# Mutating a nanobody against L-rhamnose mutarotase

The target is L-rhamnose mutarotase from Staphylococcaceae.

Target sequence: MNKIANVMYVKKGCYEEYKKRHDLIWPEMKEMLKNHGVSNYHIYLNEKNGELFTVLDIENQSLYSEIANHKICQEWWDYMADIMYVNSDNSPKYQLLKEVFFLE

Starting nanobody, numbered sequentially along the chain: QVQLVESGGGLVQAEGSLRLSCLVSGDLFSEALLGWYRQAPGKQREFVARISVLGTIDYADSVRGRFTISKDNSKKTLYLQMGSLQPEDTAVYYCRLLGRGSYWGQGTQVTVSS

Predicted starting complex, target first:
Amino acid sequence: MNKIANVMYVKKGCYEEYKKRHDLIWPEMKEMLKNHGVSNYHIYLNEKNGELFTVLDIENQSLYSEIANHKICQEWWDYMADIMYVNSDNSPKYQLLKEVFFLE
Amino acid sequence: QVQLVESGGGLVQAEGSLRLSCLVSGDLFSEALLGWYRQAPGKQREFVARISVLGTIDYADSVRGRFTISKDNSKKTLYLQMGSLQPEDTAVYYCRLLGRGSYWGQGTQVTVSS
């Protein structure tokens, strides 16, 4: 089990809408994430600038990487694209974060 | 719980016009991304047009300037006004709703004759 952290970006004025859409996450999206080995998925918003810090556990990188090709993931990206900063394929712009400390 | 029913398809001459409608049952209409896709025989289903939850409109390059997507929240109806139709626009047109899930209509046939 590996831990991953990323930062993504929600548009100003869309913070409540971001939370609302995740509170109502599609059952199919949730099941797809679990089937690809994702667990303990936390998203923290910095309300000062719209940074979305994600921290999650994955079973392995290969299984995690397959999520981007899944139809339900791509549909979720289309749905979310109007409130996030996105690439041309509507995938979220993100930056992988480096772990610098762990305390067991 | 959510149903999408397309109508307005049919046979039309090249350069003609047609308006598609998609009636959405249920209460997700105003909080959803709504769109049109199409599938020609032997081809993959392709994007045509969409209105995002916040109202941003996008078109496929092949229909830009000829097709107009719109919606009427009070009637819970999505529209596609198709102008300057060509034989290559012949397809089954599908209504799509992305909200508390991903939903498709049954499709309506559009046939453009030369």
């Amino acid at each position: 089990m590996n831990k991953i952290a990323n930062v993504m970006y929600v548009k100003k004025g869309c913070y409540e809408e971001y939370k609302k859409r995740h509170d109502l996450i599609w059952p199919e999206m949730k099941e797809m994430l679990k089937n690809h080995g994702v667990s303990n998925y936390h998203i923290y918003l910095n309300e000062k600038n719209g940074e979305l810090f994600t921290v999650l556990d994955i079973e392995n990188q290969s299984l995690y990487s397959e999520i981007a090709n899944h139809k339900i993931c791509q549909e979720w990206w289309d749905y979310m694209a109007d409130i996030m900063y996105v690439n041309s394929d509507n995938s979220p712009k993100y930056q992988l974060l480096k772990e610098v400390f762990f305390l067991e | 719980q959510v149903q999408l029913v397309e109508s307005g398809g049919g046979l039309v001459q090249a350069e003609g016009s047609l308006r598609l409608s998609c009636l959405v049952s249920g209460d997700l209409f105003s909080e959803a991304l709504l769109g049109w896709y199409r599938q020609a025989p032997g081809k993959q289903r392709e994007f045509v047009a969409r209105i995002s939850v916040l109202g941003t409109i996008d078109y496929a390059d092949s229909v830009r300037g000829r097709f107009t997507i719109s919606k009427d929240n009070s009637k819970k109806t999505l529209y596609l006004q198709m102008g300057s139709l060509q034989p290559e626009d012949t397809a089954v047109y599908y209504c799509r709703l992305l909200g508390r899930g991903s939903y498709w209509g049954q499709g309506t046939q559009v046939t453009v004759s030369s």

All structures and outcomes here are computed predictions, and none is an experimental measurement.

1. The first variant is E31D/G99F, and its predicted affinity is higher than that of the starting design. In the binder's CDR3, G99 offers only a backbone hydrogen bond to target W26, whereas F99 lays a ring against target W26 and Y79. In CDR1, shortening E31 to aspartate gives up a salt bridge with target K20 and leaves just a faint contact with Y79. Nearby contacts shift too, with binder L98 reaching target D78 and binder R100 reaching W26. The new aromatic packing plausibly outweighs the lost salt bridge, though the two mutations are not tested separately. Both carry forward into the running best.

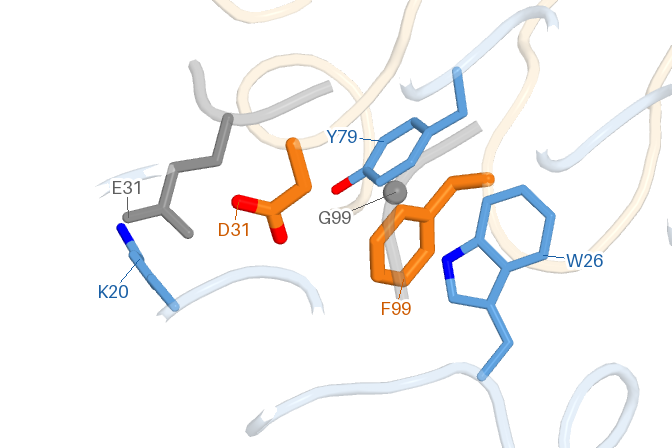
Binder mutations E31D and G99F beside target K20, W26 and Y79, with old side chains in gray, new ones in orange and target residues in blue. Only one of the repeated predictions is pictured each time, with dashes for its possible hydrogen bonds; the text follows the consensus of the predictions, so the two can differ.

2. L54D/T56Y changes CDR2 and is predicted to be strongly deleterious. In the running best, binder L54 rests against target E17 and hydrogen-bonds through its backbone to target D82, which binder T56 only grazes. The variant cannot be placed on the target reliably, so there are no new contacts to read. An aspartate between two acidic target residues may be repelled, and the much larger tyrosine could be a problem of its own.

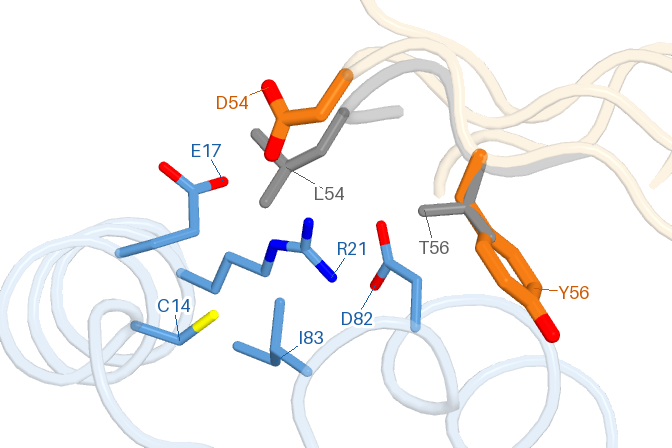
L54D and T56Y, overlaid on the earlier design's pose, with target E17, R21, D82 and I83.

3. With L98K alone, predicted affinity is much lower. Binder L98, in CDR3, nestles among target W26, E75, D78 and Y79, and with lysine there the binding mode becomes uncertain. The two acidic neighbors might seem to invite a positive charge, but the leucine also lies against two aromatic rings. A likely reading is that this spot needs a nonpolar side chain of the right shape more than it needs a charge partner.

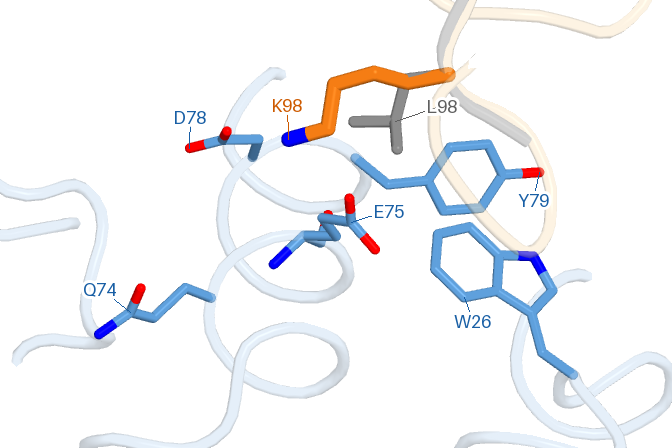
L98K, overlaid on the earlier design's pose, among target W26, E75, D78 and Y79.

4. Next comes L33Y/G101L, which is far inferior by the score. Binder L33, in CDR1, only skims target D78 and Y79, and the tyrosine makes firmer contact with D78. In CDR3, G101 lies loosely near target W26, I72 and E75, while the leucine keeps only a light touch on E75. The cost appears next door, where binder L98 loses target W26, F99 loses Y79 and R100 loses its packing against E28. The added bulk at one or both positions may push CDR3 out of its seat.

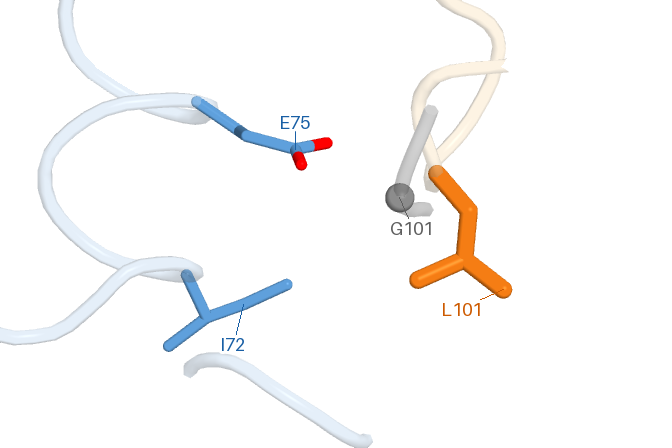
G101L on the binder, next to target I72 and E75.

5. For L54R/S102K, the predicted effect is strongly negative. Binder R54 keeps the backbone hydrogen bond to target D82 and trades leucine's contact with E17 for packing against C14, D82 and I83. In CDR3, S102 holds target E75 through both backbone and side-chain hydrogen bonds. The lysine replaces these with a salt bridge, but it also comes close to the like charge of target K71. Elsewhere, binder D31 pairs with target K20 and binder R50 with D78, while binder R96 and L98 lose D78 and V53 loses Y79. The new salt bridges do not rescue the design, perhaps because of the repulsion and the disturbed packing.

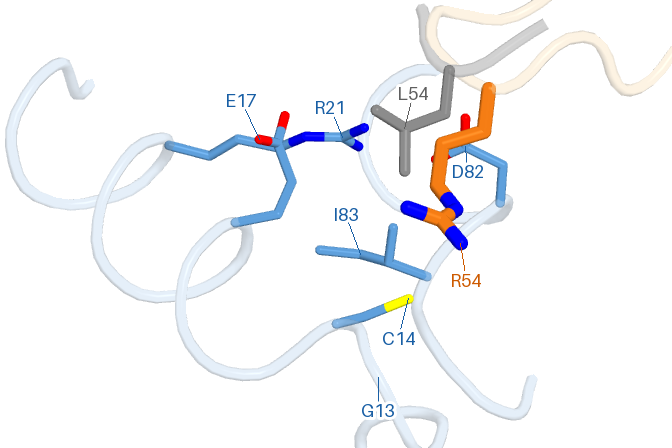
L54R on the binder, with target C14, E17, D82 and I83 around it.

6. L54F/S102P revisits the same two positions, and predicted affinity is again much lower. No dependable complex emerges. Proline has neither serine's hydroxyl nor a backbone NH, so it is poorly equipped to reproduce the hydrogen bonds from binder S102 to target E75. Phenylalanine may also fit badly where binder L54 meets target E17 and D82. Either change could be responsible.

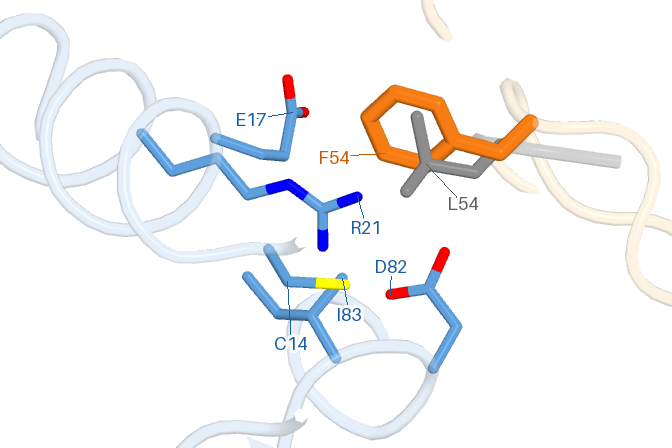
L54F, overlaid on the earlier design's pose, near target E17, R21, D82 and I83.

7. The CDR3 pair F99M/G101P is predicted to be highly deleterious. The running best has binder F99 against target W26 and Y79, and G101 close to the target surface, but the variant's position on the target is unresolved. Methionine stays hydrophobic while giving up the flat ring, and proline fixes the backbone where glycine leaves it free. Lost ring packing and a distorted loop are both reasonable explanations.

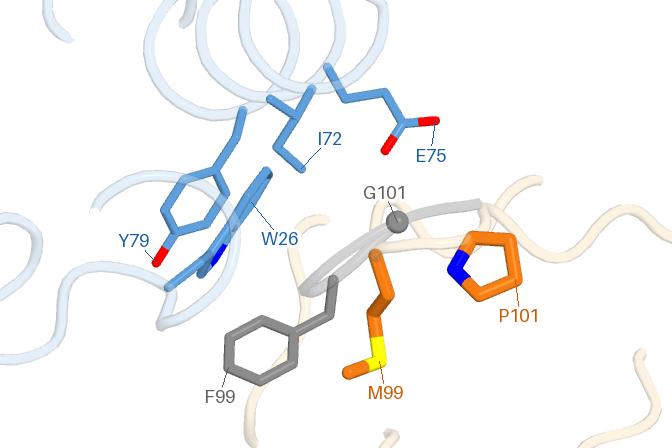
F99M and G101P on the binder, with target W26, I72, E75 and Y79.

8. D58E/G101A is superior by the score. Binder position 58, in CDR2, has no lasting contact with the target as either aspartate or glutamate. A101 brushes target E75, where glycine also brushed W26 and I72, and binder L54 loses its backbone hydrogen bond to target D82. These contacts do not explain the gain. Alanine may steady CDR3 without the bulk of leucine or the constraint of proline, but D58E could also contribute. Both mutations join the running best.

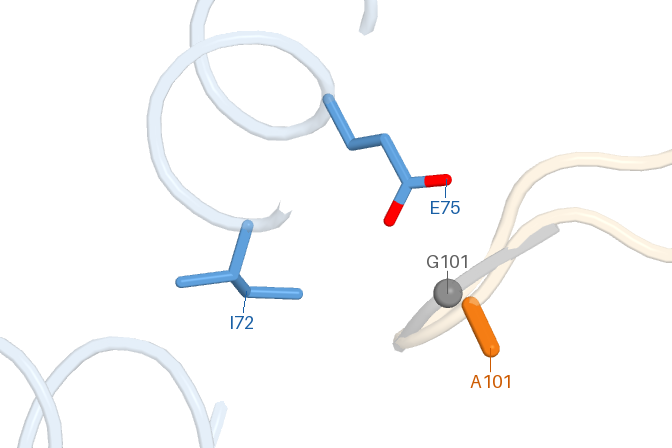
G101A on the binder, beside target I72 and E75.

9. R96H/L98Y, both in CDR3, has a large negative predicted effect. In the running best, binder R96 forms a salt bridge with target D78, and L98 sits among W26, E75, D78 and Y79. The variant has no trustworthy pose to compare. Histidine is shorter than arginine and mostly uncharged at neutral pH, so it is a poor substitute in a salt bridge. Tyrosine may also be too large for the space that leucine fills.

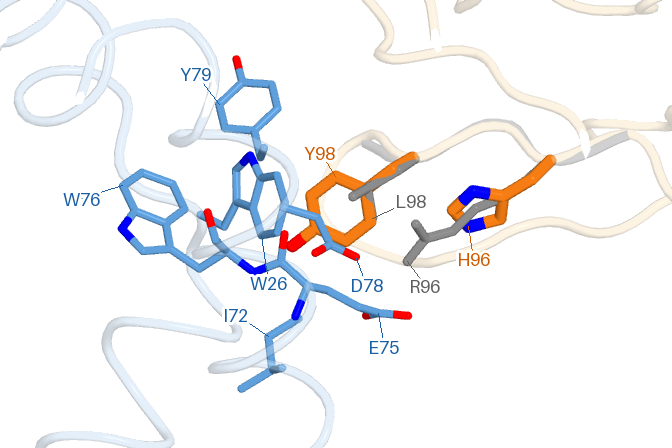
R96H and L98Y, overlaid on the earlier design's pose, with target W26, E75, D78 and Y79.

10. The single mutation L98I gives much lower predicted affinity. Of leucine's partners on the target, isoleucine keeps E75 and loses W26, D78 and Y79. Other binder residues pick up contacts, L33 with target D78, T56 with D82 and F99 with W26, without making up the difference. The two side chains are equal in size and similarly hydrophobic, but isoleucine branches closer to the backbone. This suggests that the site selects for shape as well as nonpolar character.

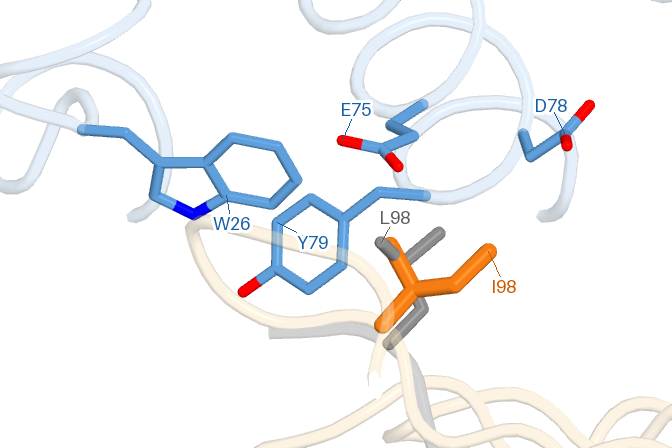
L98I on the binder, among target W26, E75, D78 and Y79.

11. On its own, F99A is far inferior by the score. Binder F99 leans on target Y79 in the running best, whereas alanine makes only a backbone hydrogen bond to W26, as the original glycine did. Its neighbors suffer as well: binder L98 loses target D78 and Y79, and R100 loses its packing against E28. A new salt bridge from binder R96 to target E75 does not compensate. The ring seems to both supply a contact and support the loop around it, which strengthens the case for G99F in the first variant.

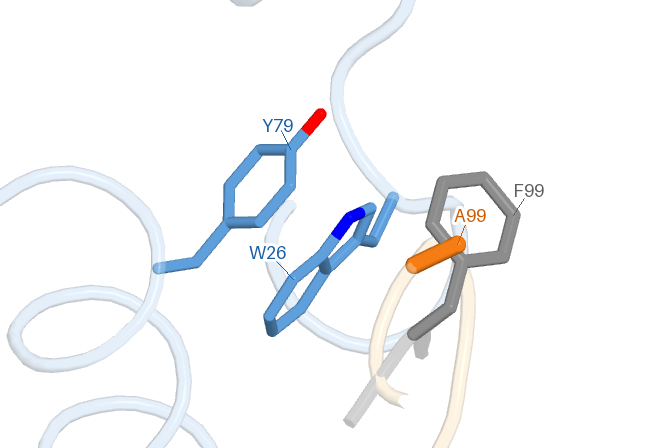
F99A on the binder, facing target W26 and Y79.

12. V53T/L98Q is predicted to be strongly deleterious. Beforehand, binder V53 in CDR2 touches target Y79, and L98 sits against Y79, W26, E75 and D78. Afterward, the model cannot settle on a binding mode. Both mutations make a nonpolar side chain polar, so this variant alone cannot separate them. Glutamine at 98 is a natural suspect, given how lysine and isoleucine fare there.

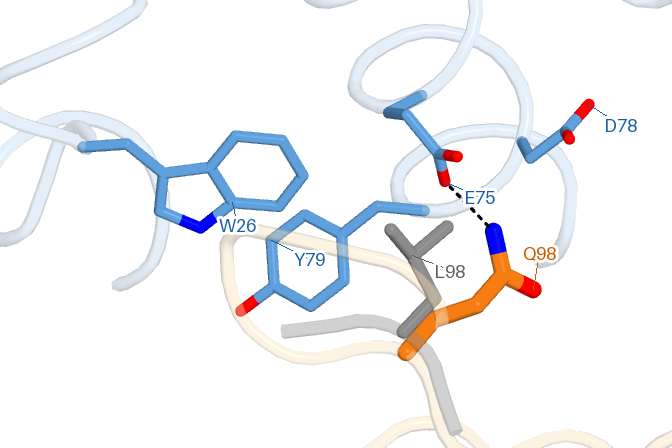
L98Q, overlaid on the earlier design's pose, with target W26, E75, D78 and Y79.

13. Predicted affinity is far lower with L98V/R100Q. Binder R100, in CDR3, lies along target W26, P27 and E28 and forms a salt bridge with E28. Glutamine cannot supply that charge, and valine at 98 is both shorter than leucine and branched near the backbone, like isoleucine. The variant's placement is too uncertain to yield contacts, but the pair probably weakens the hold on target W26 from two positions at once.

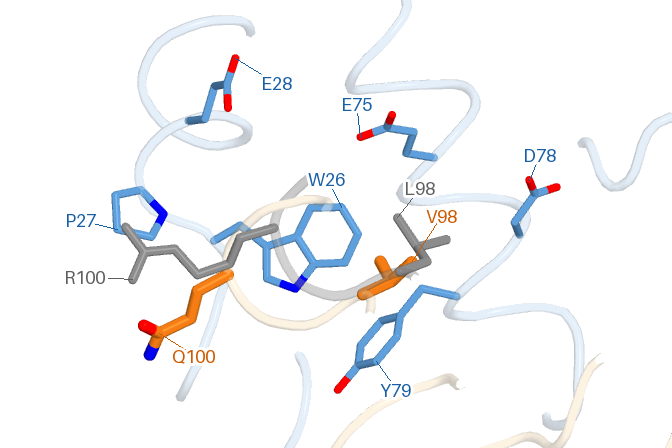
L98V and R100Q, overlaid on the earlier design's pose, with target W26, P27, E28, E75, D78 and Y79.

14. L33I/E58D, which restores the original aspartate at 58, has a strongly negative predicted effect. Binder I33 presses against target Y79, which leucine only skims, and position 58 still makes no stable contact. Meanwhile binder L98 loses Y79, and S102 loses its backbone hydrogen bond to target E75. Binder L54 regains its hydrogen bond to target D82 and R96 pairs with E75, but these are not enough. Isoleucine may crowd L98 away from Y79, although the reversal at 58 could share the blame.

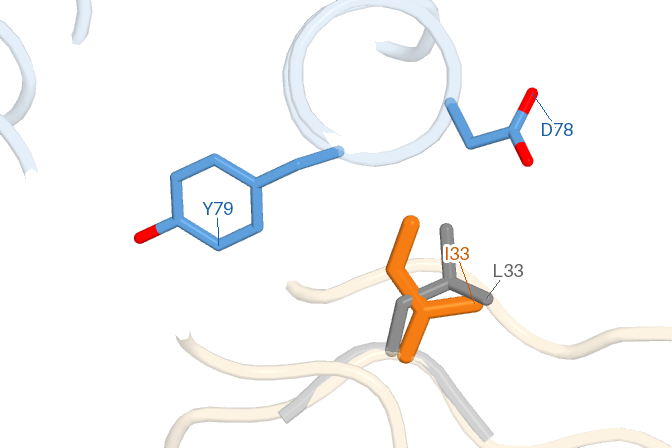
L33I on the binder, near target D78 and Y79.

15. V53T by itself is predicted to be beneficial. Threonine has nearly the shape of valine, with a hydroxyl in place of one methyl group. The binder residue gives up its contact with target Y79 and hydrogen-bonds to target R21 instead. Binder L33 now settles against target D78 and Y79, and T56 against D82, while L98 loses D78. The hydroxyl appears to suit the nearby arginine, with L33 taking over at Y79. The result also points to L98Q as the harmful part of variant 12. V53T is added to the running best.

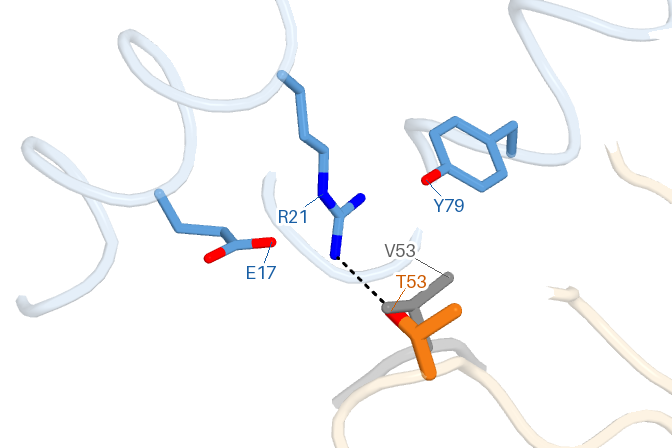
V53T on the binder, with target E17, R21 and Y79.

16. R100W/A101K is much inferior by the score. Binder W100 still covers target W26 and P27, but loses arginine's packing and salt bridge with E28. K101 only grazes target E75, as alanine does, so its charge finds no firm partner. Binder S102 also loses its backbone hydrogen bond to E75. New polar contacts, from binder D31 to target Y79, T53 to E17 and R96 to E75, do not offset the change. The missing E28 salt bridge and the extra bulk at 101 are both plausible causes.

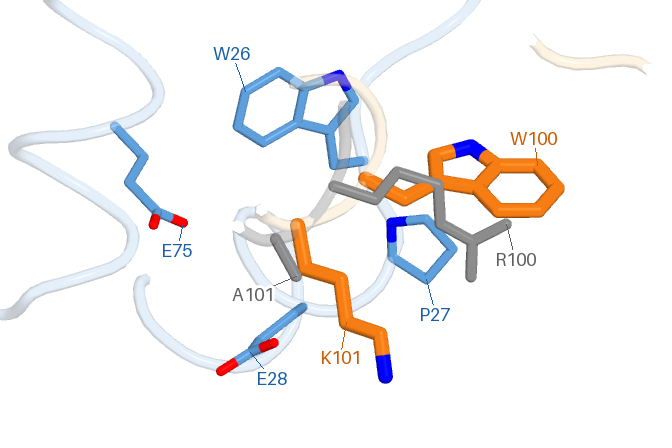
R100W and A101K on the binder, with target W26, P27, E28 and E75.

The best design overall is variant 15, which carries E31D/V53T/D58E/G99F/G101A. Its predicted affinity is much higher than that of the starting nanobody, and its interface is modelled with confidence.

Final sequence: QVQLVESGGGLVQAEGSLRLSCLVSGDLFSDALLGWYRQAPGKQREFVARISTLGTIEYADSVRGRFTISKDNSKKTLYLQMGSLQPEDTAVYYCRLLFRASYWGQGTQVTVSS

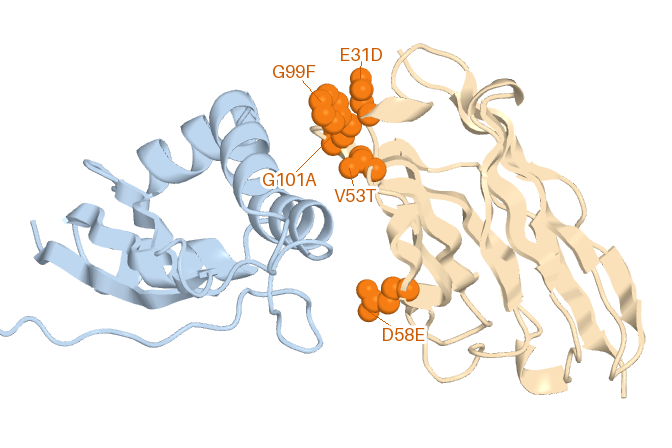
The final complex, with the target in pale blue, the binder in pale orange and the side chains that differ from the start as orange spheres.

The predictions favor a binder whose CDR3 fits closely against target W26 and Y79. The clearest preferences are leucine at binder position 98, against W26, E75 and Y79, and phenylalanine at 99, against Y79. Around that core, the favored design meets the target's acidic residues with R96 paired to D78, R100 paired to E28 and S102 hydrogen-bonded to E75, and it keeps a small alanine at 101. These positions are only changed in pairs, so their individual importance is less certain.

Outside CDR3, the predictions favor threonine over valine at binder position 53, where it hydrogen-bonds to target R21. Binder S52 hydrogen-bonds to target D82 with T56 alongside, L54 rests on target E17, and L33 covers D78 and Y79.

The changes to avoid, by these predictions, are replacing L98, even with isoleucine, and removing the ring at 99. Variants with bulky residues at 101, proline in CDR3, or replacements for L33 or L54 also fare poorly, though always alongside a second mutation. Extra salt bridges are not enough when the packing around W26 and Y79 is disturbed.